Fitting a nanobody to a FecR N-terminal domain-containing protein

The site on this Nitrosospira briensis protein is mostly helical and mixes aliphatic and aromatic side chains with charged and polar ones. A binder must shelter the oily surface from water without stranding groups that need hydrogen bonds. All structures and binding outcomes here are computed, not measured.

Target sequence: MAGVQREDIVWKTAVEWVIREHGSSNSADLKELIAWLNQDSSHRAAYEEASRIWLLAVFVPSSTPPSNE

Starting nanobody: DVQLVESGGGLVQAGGSLRVSCAASGRSSIPYAMGWFRQAPGKEREFVAAITWTLGVTYYADSVKGRFTISRDSAKNTVYLQMNSLKPEDTAVYYCAAEIPVRDPYTGRPVLKIYWGQGTQVTVSS

A model of the two together, with the target as the first chain:
């Protein structure tokens, strides 16, 4: 549990950043995100993977009707 | 409202290159991400490439990695797809897509809306 929990925390944090970015982001949020990404290469890797998953989920046209039908 | 206008499609021989572009106009909202999808006749629309706007993080379908490059010009709200080493199986209508935050007129909350272009035909002859 201990060794895996740190990577789980980094992953959870990255997912929360992606959600905030798509909810109500602003310039202060961007500065905070960049600071977090620069703390450790694992933070950047997790953020990039979370962003990829979000983009693929949002852009899957055959499983979700367009919101502006 | 937001309009996506693709350009740059055409006919090219296998092994050739082509660059398509997509400009977002209308509302002044900044997209979170833009990307490209493609659809060949009789097939489902498939993901090709995407780029996030603020940090420029890129993603590619395995079928195009190493051959296609997505880029953006944030000053022009424009995304580009440089397609190299084209194969006949790359033949499709290429659609631009953008993820843009808008206010829901019923709830007032910001929501993400996906906008699609009308597509541009890319044909790769052998």
């Amino acid at each position: 549990m201990a060794g895996v929990q740190r990577e789980d925390i980094v992953w959870k944090t990255a997912v929360e950043w992606v959600i905030r970015e798509h909810g109500s982001s602003n310039s202060a949020d961007l500065k905070e995100l960049i600071a977090w990404l620069n703390q450790d290469s694992s933070h950047r890797a997790a953020y990039e993977e979370a962003s990829r998953i979000w983009l693929l989920a949002v852009f899957v046209p055959s499983s979700t009707p367009p919101s502006n039908e | 409202d937001v309009q996506l206008v693709e350009s740059g499609g055409g006919l090219v021989q296998a092994g050739g290159s082509l660059r398509v572009s997509c400009a977002a106009s209308g509302r002044s909202s900044i997209p979170y991400a833009m990307g490209w999808f493609r659809q060949a006749p009789g097939k489902e629309r498939e993901f090709v490439a995407a780029i996030t706007w603020t940090l420029g993080v890129t993603y590619y379908a395995d079928s195009v990695k190493g051959r296609f490059t997505i880029s953006r010009d944030s000053a022009k709200n424009t995304v580009y797809l440089q397609m190299n080493s084209l194969k006949p199986e790359d033949t499709a209508v290429y659609y631009c897509a953008a993820e843009i935050p808008v206010r829901d007129p019923y709830t007032g909350r910001p929501v993400l809306k996906i906008y699609w272009g009308q597509g541009t035909q890319v044909t790769v002859s052998s």

Residues are numbered sequentially along each chain, not by an antibody scheme. Every replacement is made in the nanobody, and each design is compared with the reference, the best so far, which begins as the starting sequence.

Do Y32I and L112A together raise predicted affinity? Prediction: no, it is about unchanged. The binder's Tyr32 (CDR1) lies against target Glu21 and His22, and its Leu112 (CDR3) against that same histidine. Both replacements are smaller, but the design cannot be placed reliably, so contacts do not explain the tie.

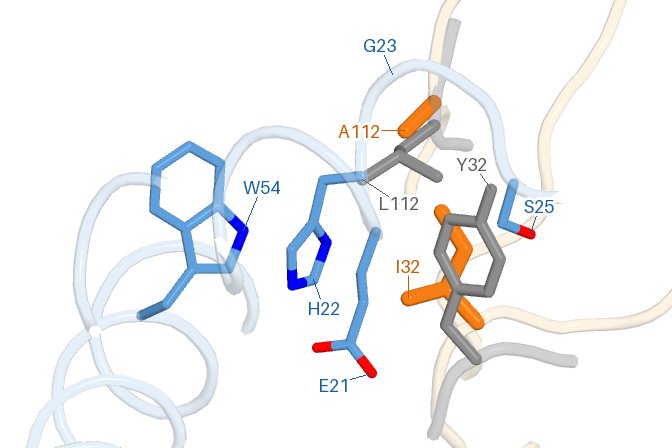
Y32I and L112A near target Glu21 and His22, with old side chains gray, new ones orange and target residues blue. Only one of the repeated predictions is pictured each time, with dashes for its possible hydrogen bonds; the discussion ignores those that don't recur across predictions.

Does the V57H, Y59E design retain less predicted affinity than the reference? Prediction: yes, it retains less. In CDR2, Val57 touches target Glu48, while Tyr59 hydrogen-bonds to the backbone of target Glu48 and Arg52 and also covers target Ser51 and Leu55. The new pose is uncertain, but losing that ring and adding an acid near Glu48 could both hurt.

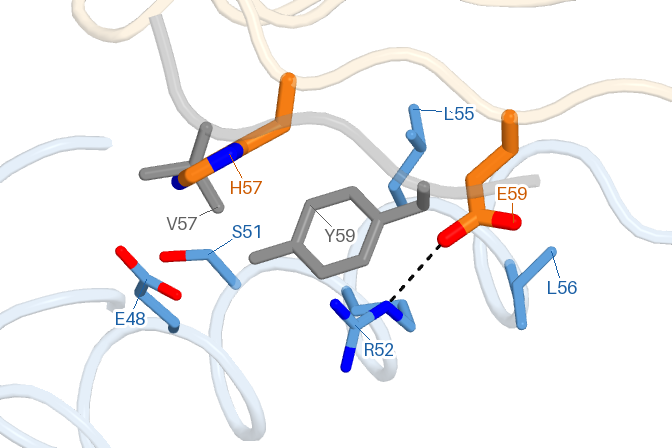
Y59E and V57H near target Glu48, Arg52 and Leu55.

In which direction do A33N and L55W push predicted binding? Prediction: downward. The binder's Ala33 (CDR1) meets target Leu55, and the binder's own Leu55 (CDR2) meets target Tyr47. No dependable pose emerges; asparagine may be too polar for its neighbor, or tryptophan too bulky.

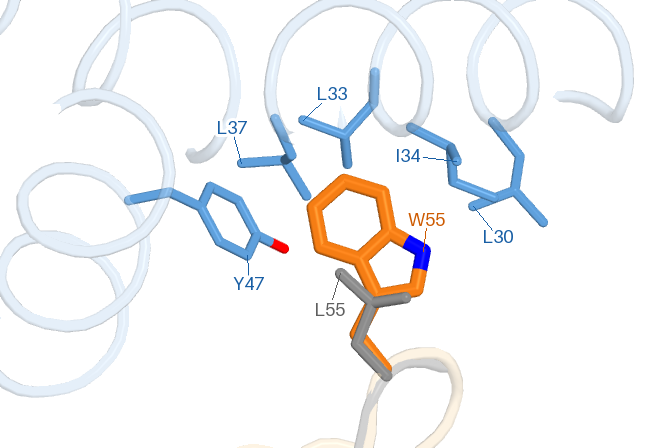
L55W, laid onto the reference pose, near target Leu30, Ile34 and Tyr47.

Would E99V be expected to bind less well than the reference? Prediction: yes, less well. The binder's Glu99 (CDR3) hydrogen-bonds to target His22 and touches target Phe59. Valine cannot form that bond, a likely reason for the loss, although its pose is unresolved.

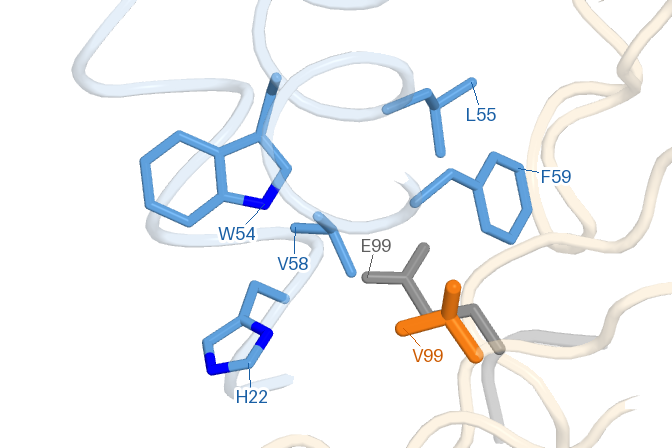
E99V near target His22, Trp54 and Phe59.

How do Y32F and A50M affect modelled recognition of the target? Prediction: recognition suffers. Phenylalanine removes the hydroxyl from the ring beside target Glu21 and His22, and methionine enlarges a CDR2 residue that only grazes target Leu55. Without a trustworthy pose, the cause stays open.

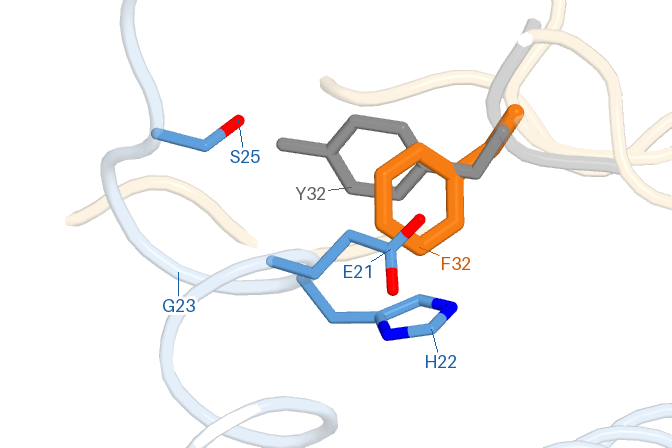
Y32F, laid onto the reference pose, near target Glu21 and His22.

Do Y32K and L55F yield a gain in predicted affinity? Prediction: yes, a large one. The binder's Lys32 keeps the tyrosine's contact with target His22 and adds hydrogen bonds to target Ser25 and the Glu21 backbone. Where leucine reached only target Tyr47, the binder's Phe55 also contacts target Leu30, Leu33, Ile34 and Leu37.

A flexible hydrogen-bond donor plausibly suits the polar edge, and a ring the hydrophobic patch, though neither is tested alone. Nearby contacts shift too, with the binder's Phe47 and Ala50 now meeting target Phe59. This design becomes the reference.

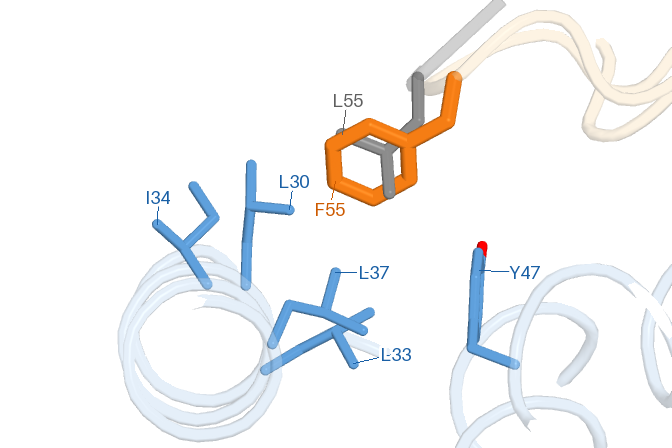
L55F among target Leu30, Leu33, Ile34, Leu37 and Tyr47.

Does the G35D, Y59L design hold less predicted affinity than the reference? Prediction: yes, far less. The binder's Gly35 (CDR1) sits at the fringe of target Phe59, and its Tyr59 now rests on target Leu55 and Leu56. The design has no reliable pose. Aspartate may force bulk and charge into a tight, oily space, but the lost tyrosine could also matter.

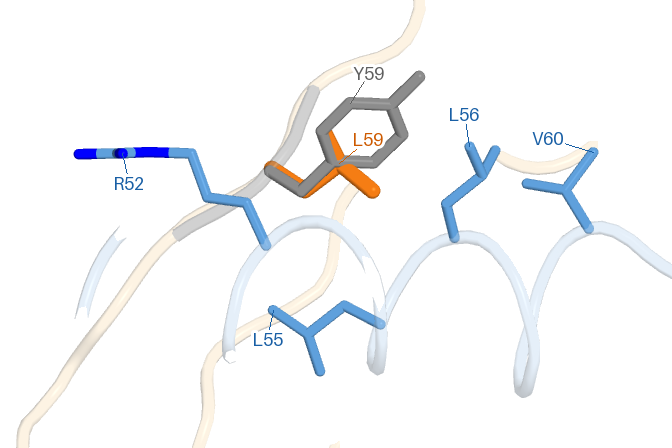
Y59L, laid onto the reference pose, near target Leu55 and Leu56.

Which way do A50P and Y59Q move predicted binding? Prediction: it stays about level. The binder's Pro50 preserves alanine's contacts with target Leu55 and Phe59. Its Gln59 keeps target Leu56 and trades target Leu55 for Arg52, suggesting that a ring is dispensable here, at least alongside proline.

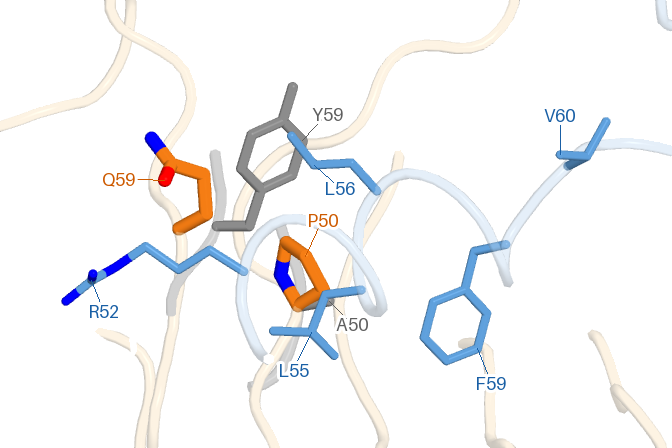
Y59Q and A50P near target Arg52, Leu55, Leu56 and Phe59.

Would P110K weaken predicted binding? Prediction: no, it binds about as well. Proline and lysine at this CDR3 position both merely brush target Ser24, so the added charge probably stays in water.

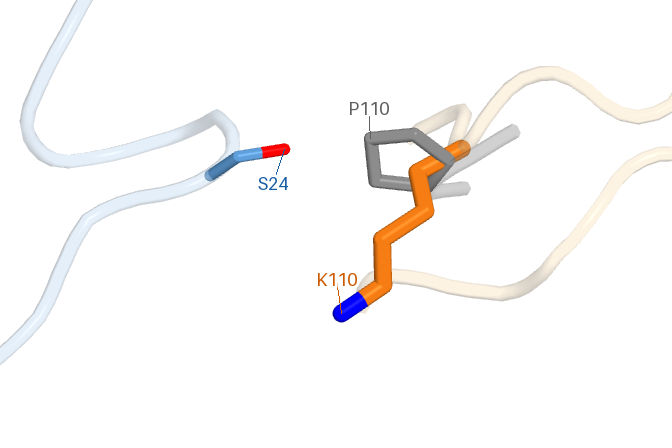
P110K near target Ser24.

What does T58N do to modelled recognition? Prediction: it looks essentially the same. Both small polar side chains at this CDR2 position only skim target Arg52 and Leu55, leaving little to gain or lose.

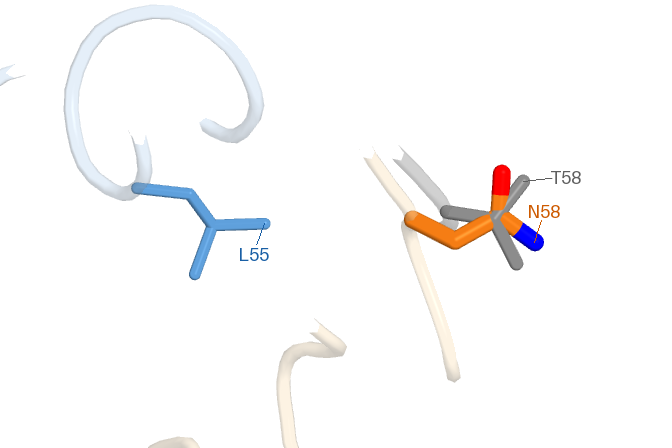
T58N near target Leu55.

Is F55M a gain in predicted affinity? Prediction: no, affinity is about unchanged. Methionine keeps phenylalanine's contacts with target Leu33, Ile34 and Tyr47 but gives up target Leu30 and Leu37, while the binder's Thr54 picks up Leu30. The patch seems to accept a flexible hydrophobic chain as well as a ring. The reference keeps Phe55.

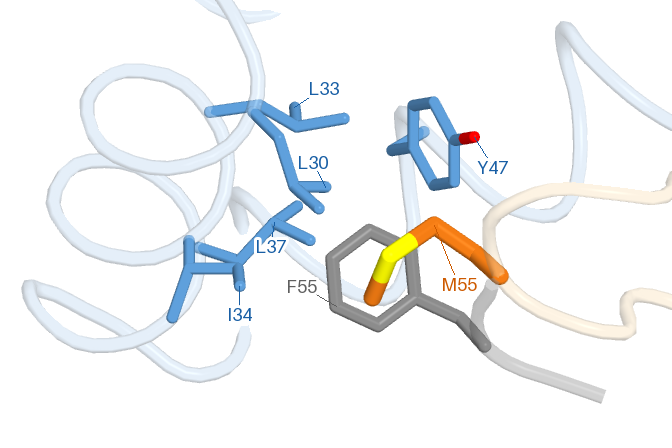
F55M among target Leu30, Leu33, Ile34, Leu37 and Tyr47.

Does I114L retain less predicted affinity than the reference? Prediction: no, it holds more. The binder's Ile114 (CDR3) makes only glancing contact with target Val58 and Phe59, whereas leucine settles against Phe59. Moving the branch farther from the backbone apparently fits that ring better. This becomes the reference.

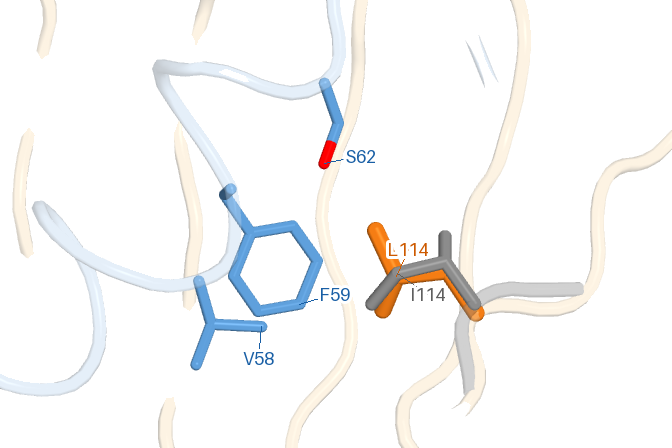
I114L near target Val58 and Phe59, with the old binder laid onto the new pose.

Where do A33I and E99P send predicted binding? Prediction: sharply downward. Isoleucine extends the binder's Ala33 contact with target Phe59 to target His22, Leu55 and Val58. Proline touches target Val58 and Phe59 but forfeits Glu99's hydrogen bonds to target His22 and Trp54, and the binder's Lys32 loses its bond to the target Glu21 backbone. The extra hydrophobic contact seemingly cannot repay these losses, though crowding by isoleucine may contribute.

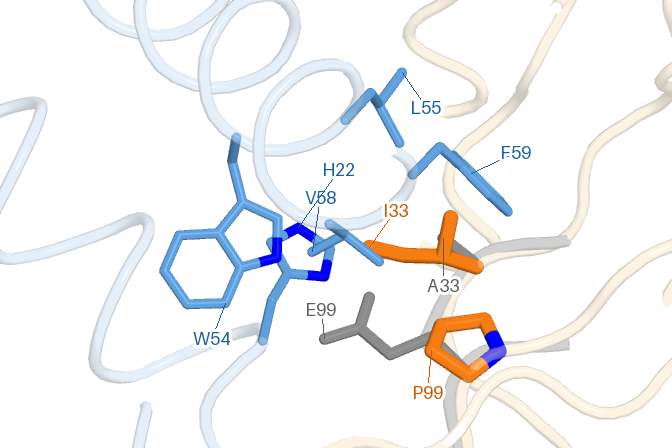
A33I and E99P near target His22, Trp54, Val58 and Phe59.

Would the A33S, P101L design be expected to bind less well than the reference? Prediction: no, it would bind better. Serine stays small and keeps alanine's contact with target Phe59. In CDR3, Pro101 has no lasting contact, but leucine reaches target Gly23 and Ser24. That added surface may explain the gain, although the replacements are not separated. Both enter the reference.

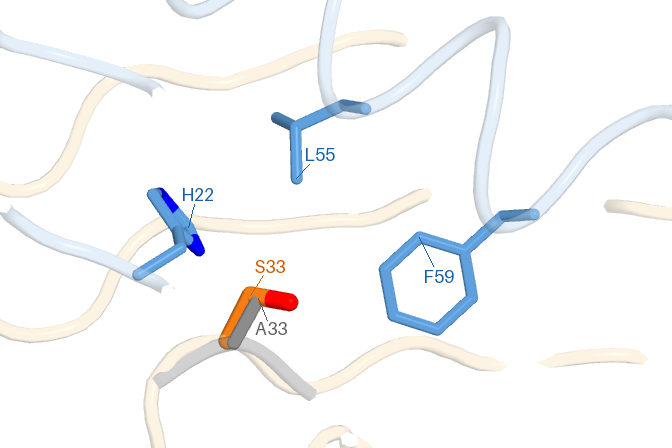
A33S near target His22, Leu55 and Phe59.

What is the effect of I51Y and P110Q on modelled recognition? Prediction: it suffers greatly. Binder position 51 (CDR2) hardly reaches target Leu55 with either side chain. Gln110 hydrogen-bonds to target Ser24, where proline only skirted target Gly23, but the binder's Leu101 loses Ser24 and its Lys32 switches a backbone bond from Ser24 to Gly23. Glutamine may disturb this edge, or tyrosine may strain the nanobody itself; the contacts do not settle which.

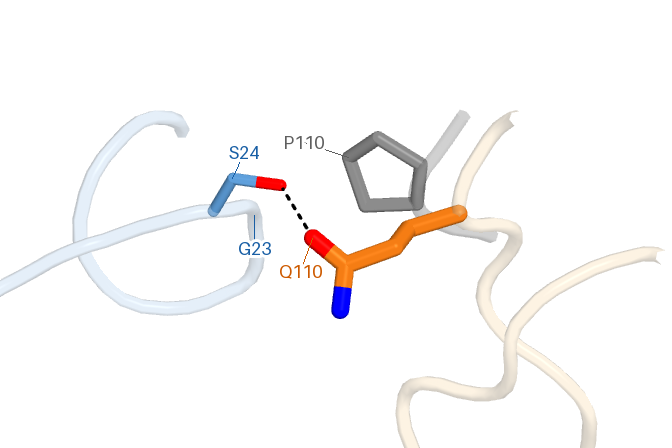
P110Q near target Gly23 and Ser24.

Do Y59D and P110Y improve predicted affinity? Prediction: no, they reduce it. Aspartate scarcely reaches target Leu55 and Leu56, which the binder's Tyr59 covers, and Tyr110 stays as peripheral as proline, just brushing target Ser24. A short, charged side chain is probably a poor cover for leucines, though it is not tested alone.

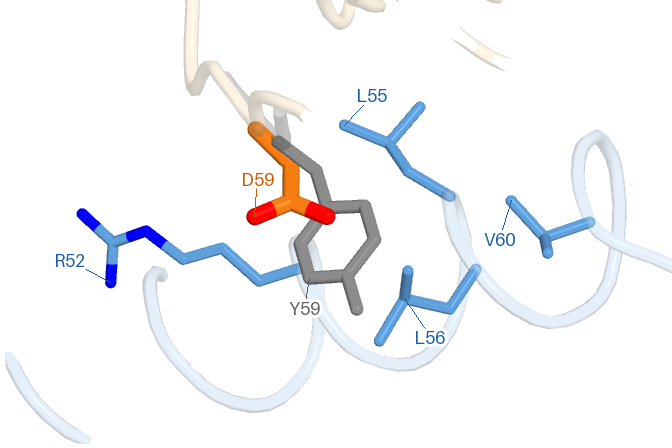
Y59D near target Arg52, Leu55 and Leu56.

Does the W53M, E99N design keep less predicted affinity than the reference? Prediction: yes, less. Binder position 53 (CDR2) has no persistent target contact before or after. Asn99 keeps target Val58 but loses glutamate's hydrogen bonds and packing with target His22 and Trp54. The shorter, neutral side chain is the likelier cause, consistent with E99V, though an indirect effect of W53M remains possible.

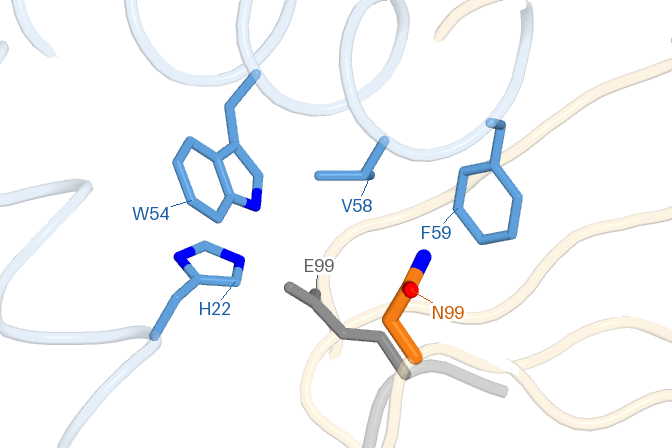
E99N near target His22, Trp54 and Val58.

The best design overall carries Y32K, A33S, L55F, P101L and I114L. It is predicted to bind far better than the starting nanobody, with a confidently modelled interface.

Final sequence: DVQLVESGGGLVQAGGSLRVSCAASGRSSIPKSMGWFRQAPGKEREFVAAITWTFGVTYYADSVKGRFTISRDSAKNTVYLQMNSLKPEDTAVYYCAAEILVRDPYTGRPVLKLYWGQGTQVTVSS

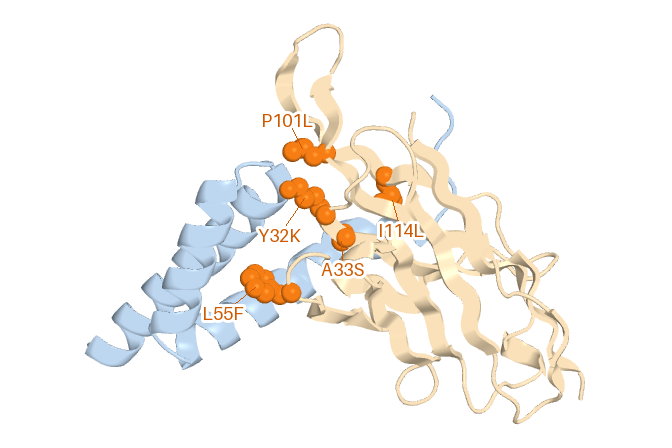
The final complex, with the target pale blue, the binder pale orange and side chains that differ from the start as orange spheres.

The predictions favor a binder that covers two hydrophobic areas and hydrogen-bonds to the polar edge beside them. The patch around target Leu33, Ile34 and Tyr47 takes phenylalanine or methionine at binder position 55. Target Phe59 is best served by leucine at binder position 114, the framework's Phe37 and Phe47, and small residues at 33, 35 and 50. The binder's Tyr59 covers target Leu55 and Leu56, with glutamine tolerated alongside Pro50.

At the polar edge, the predictions favor binder Glu99 for bonding to target His22 and Trp54, Lys32 for the backbone of target Glu21 and Ser24, and Leu101 against target Gly23 and Ser24. They argue most directly against replacing Glu99. From paired replacements only, they also caution against acids at binder positions 35 and 59, tryptophan at 55, and added bulk at 33, 50 or 51. The peripheral binder positions 58 and 110 offer no predicted gain in the replacements tried.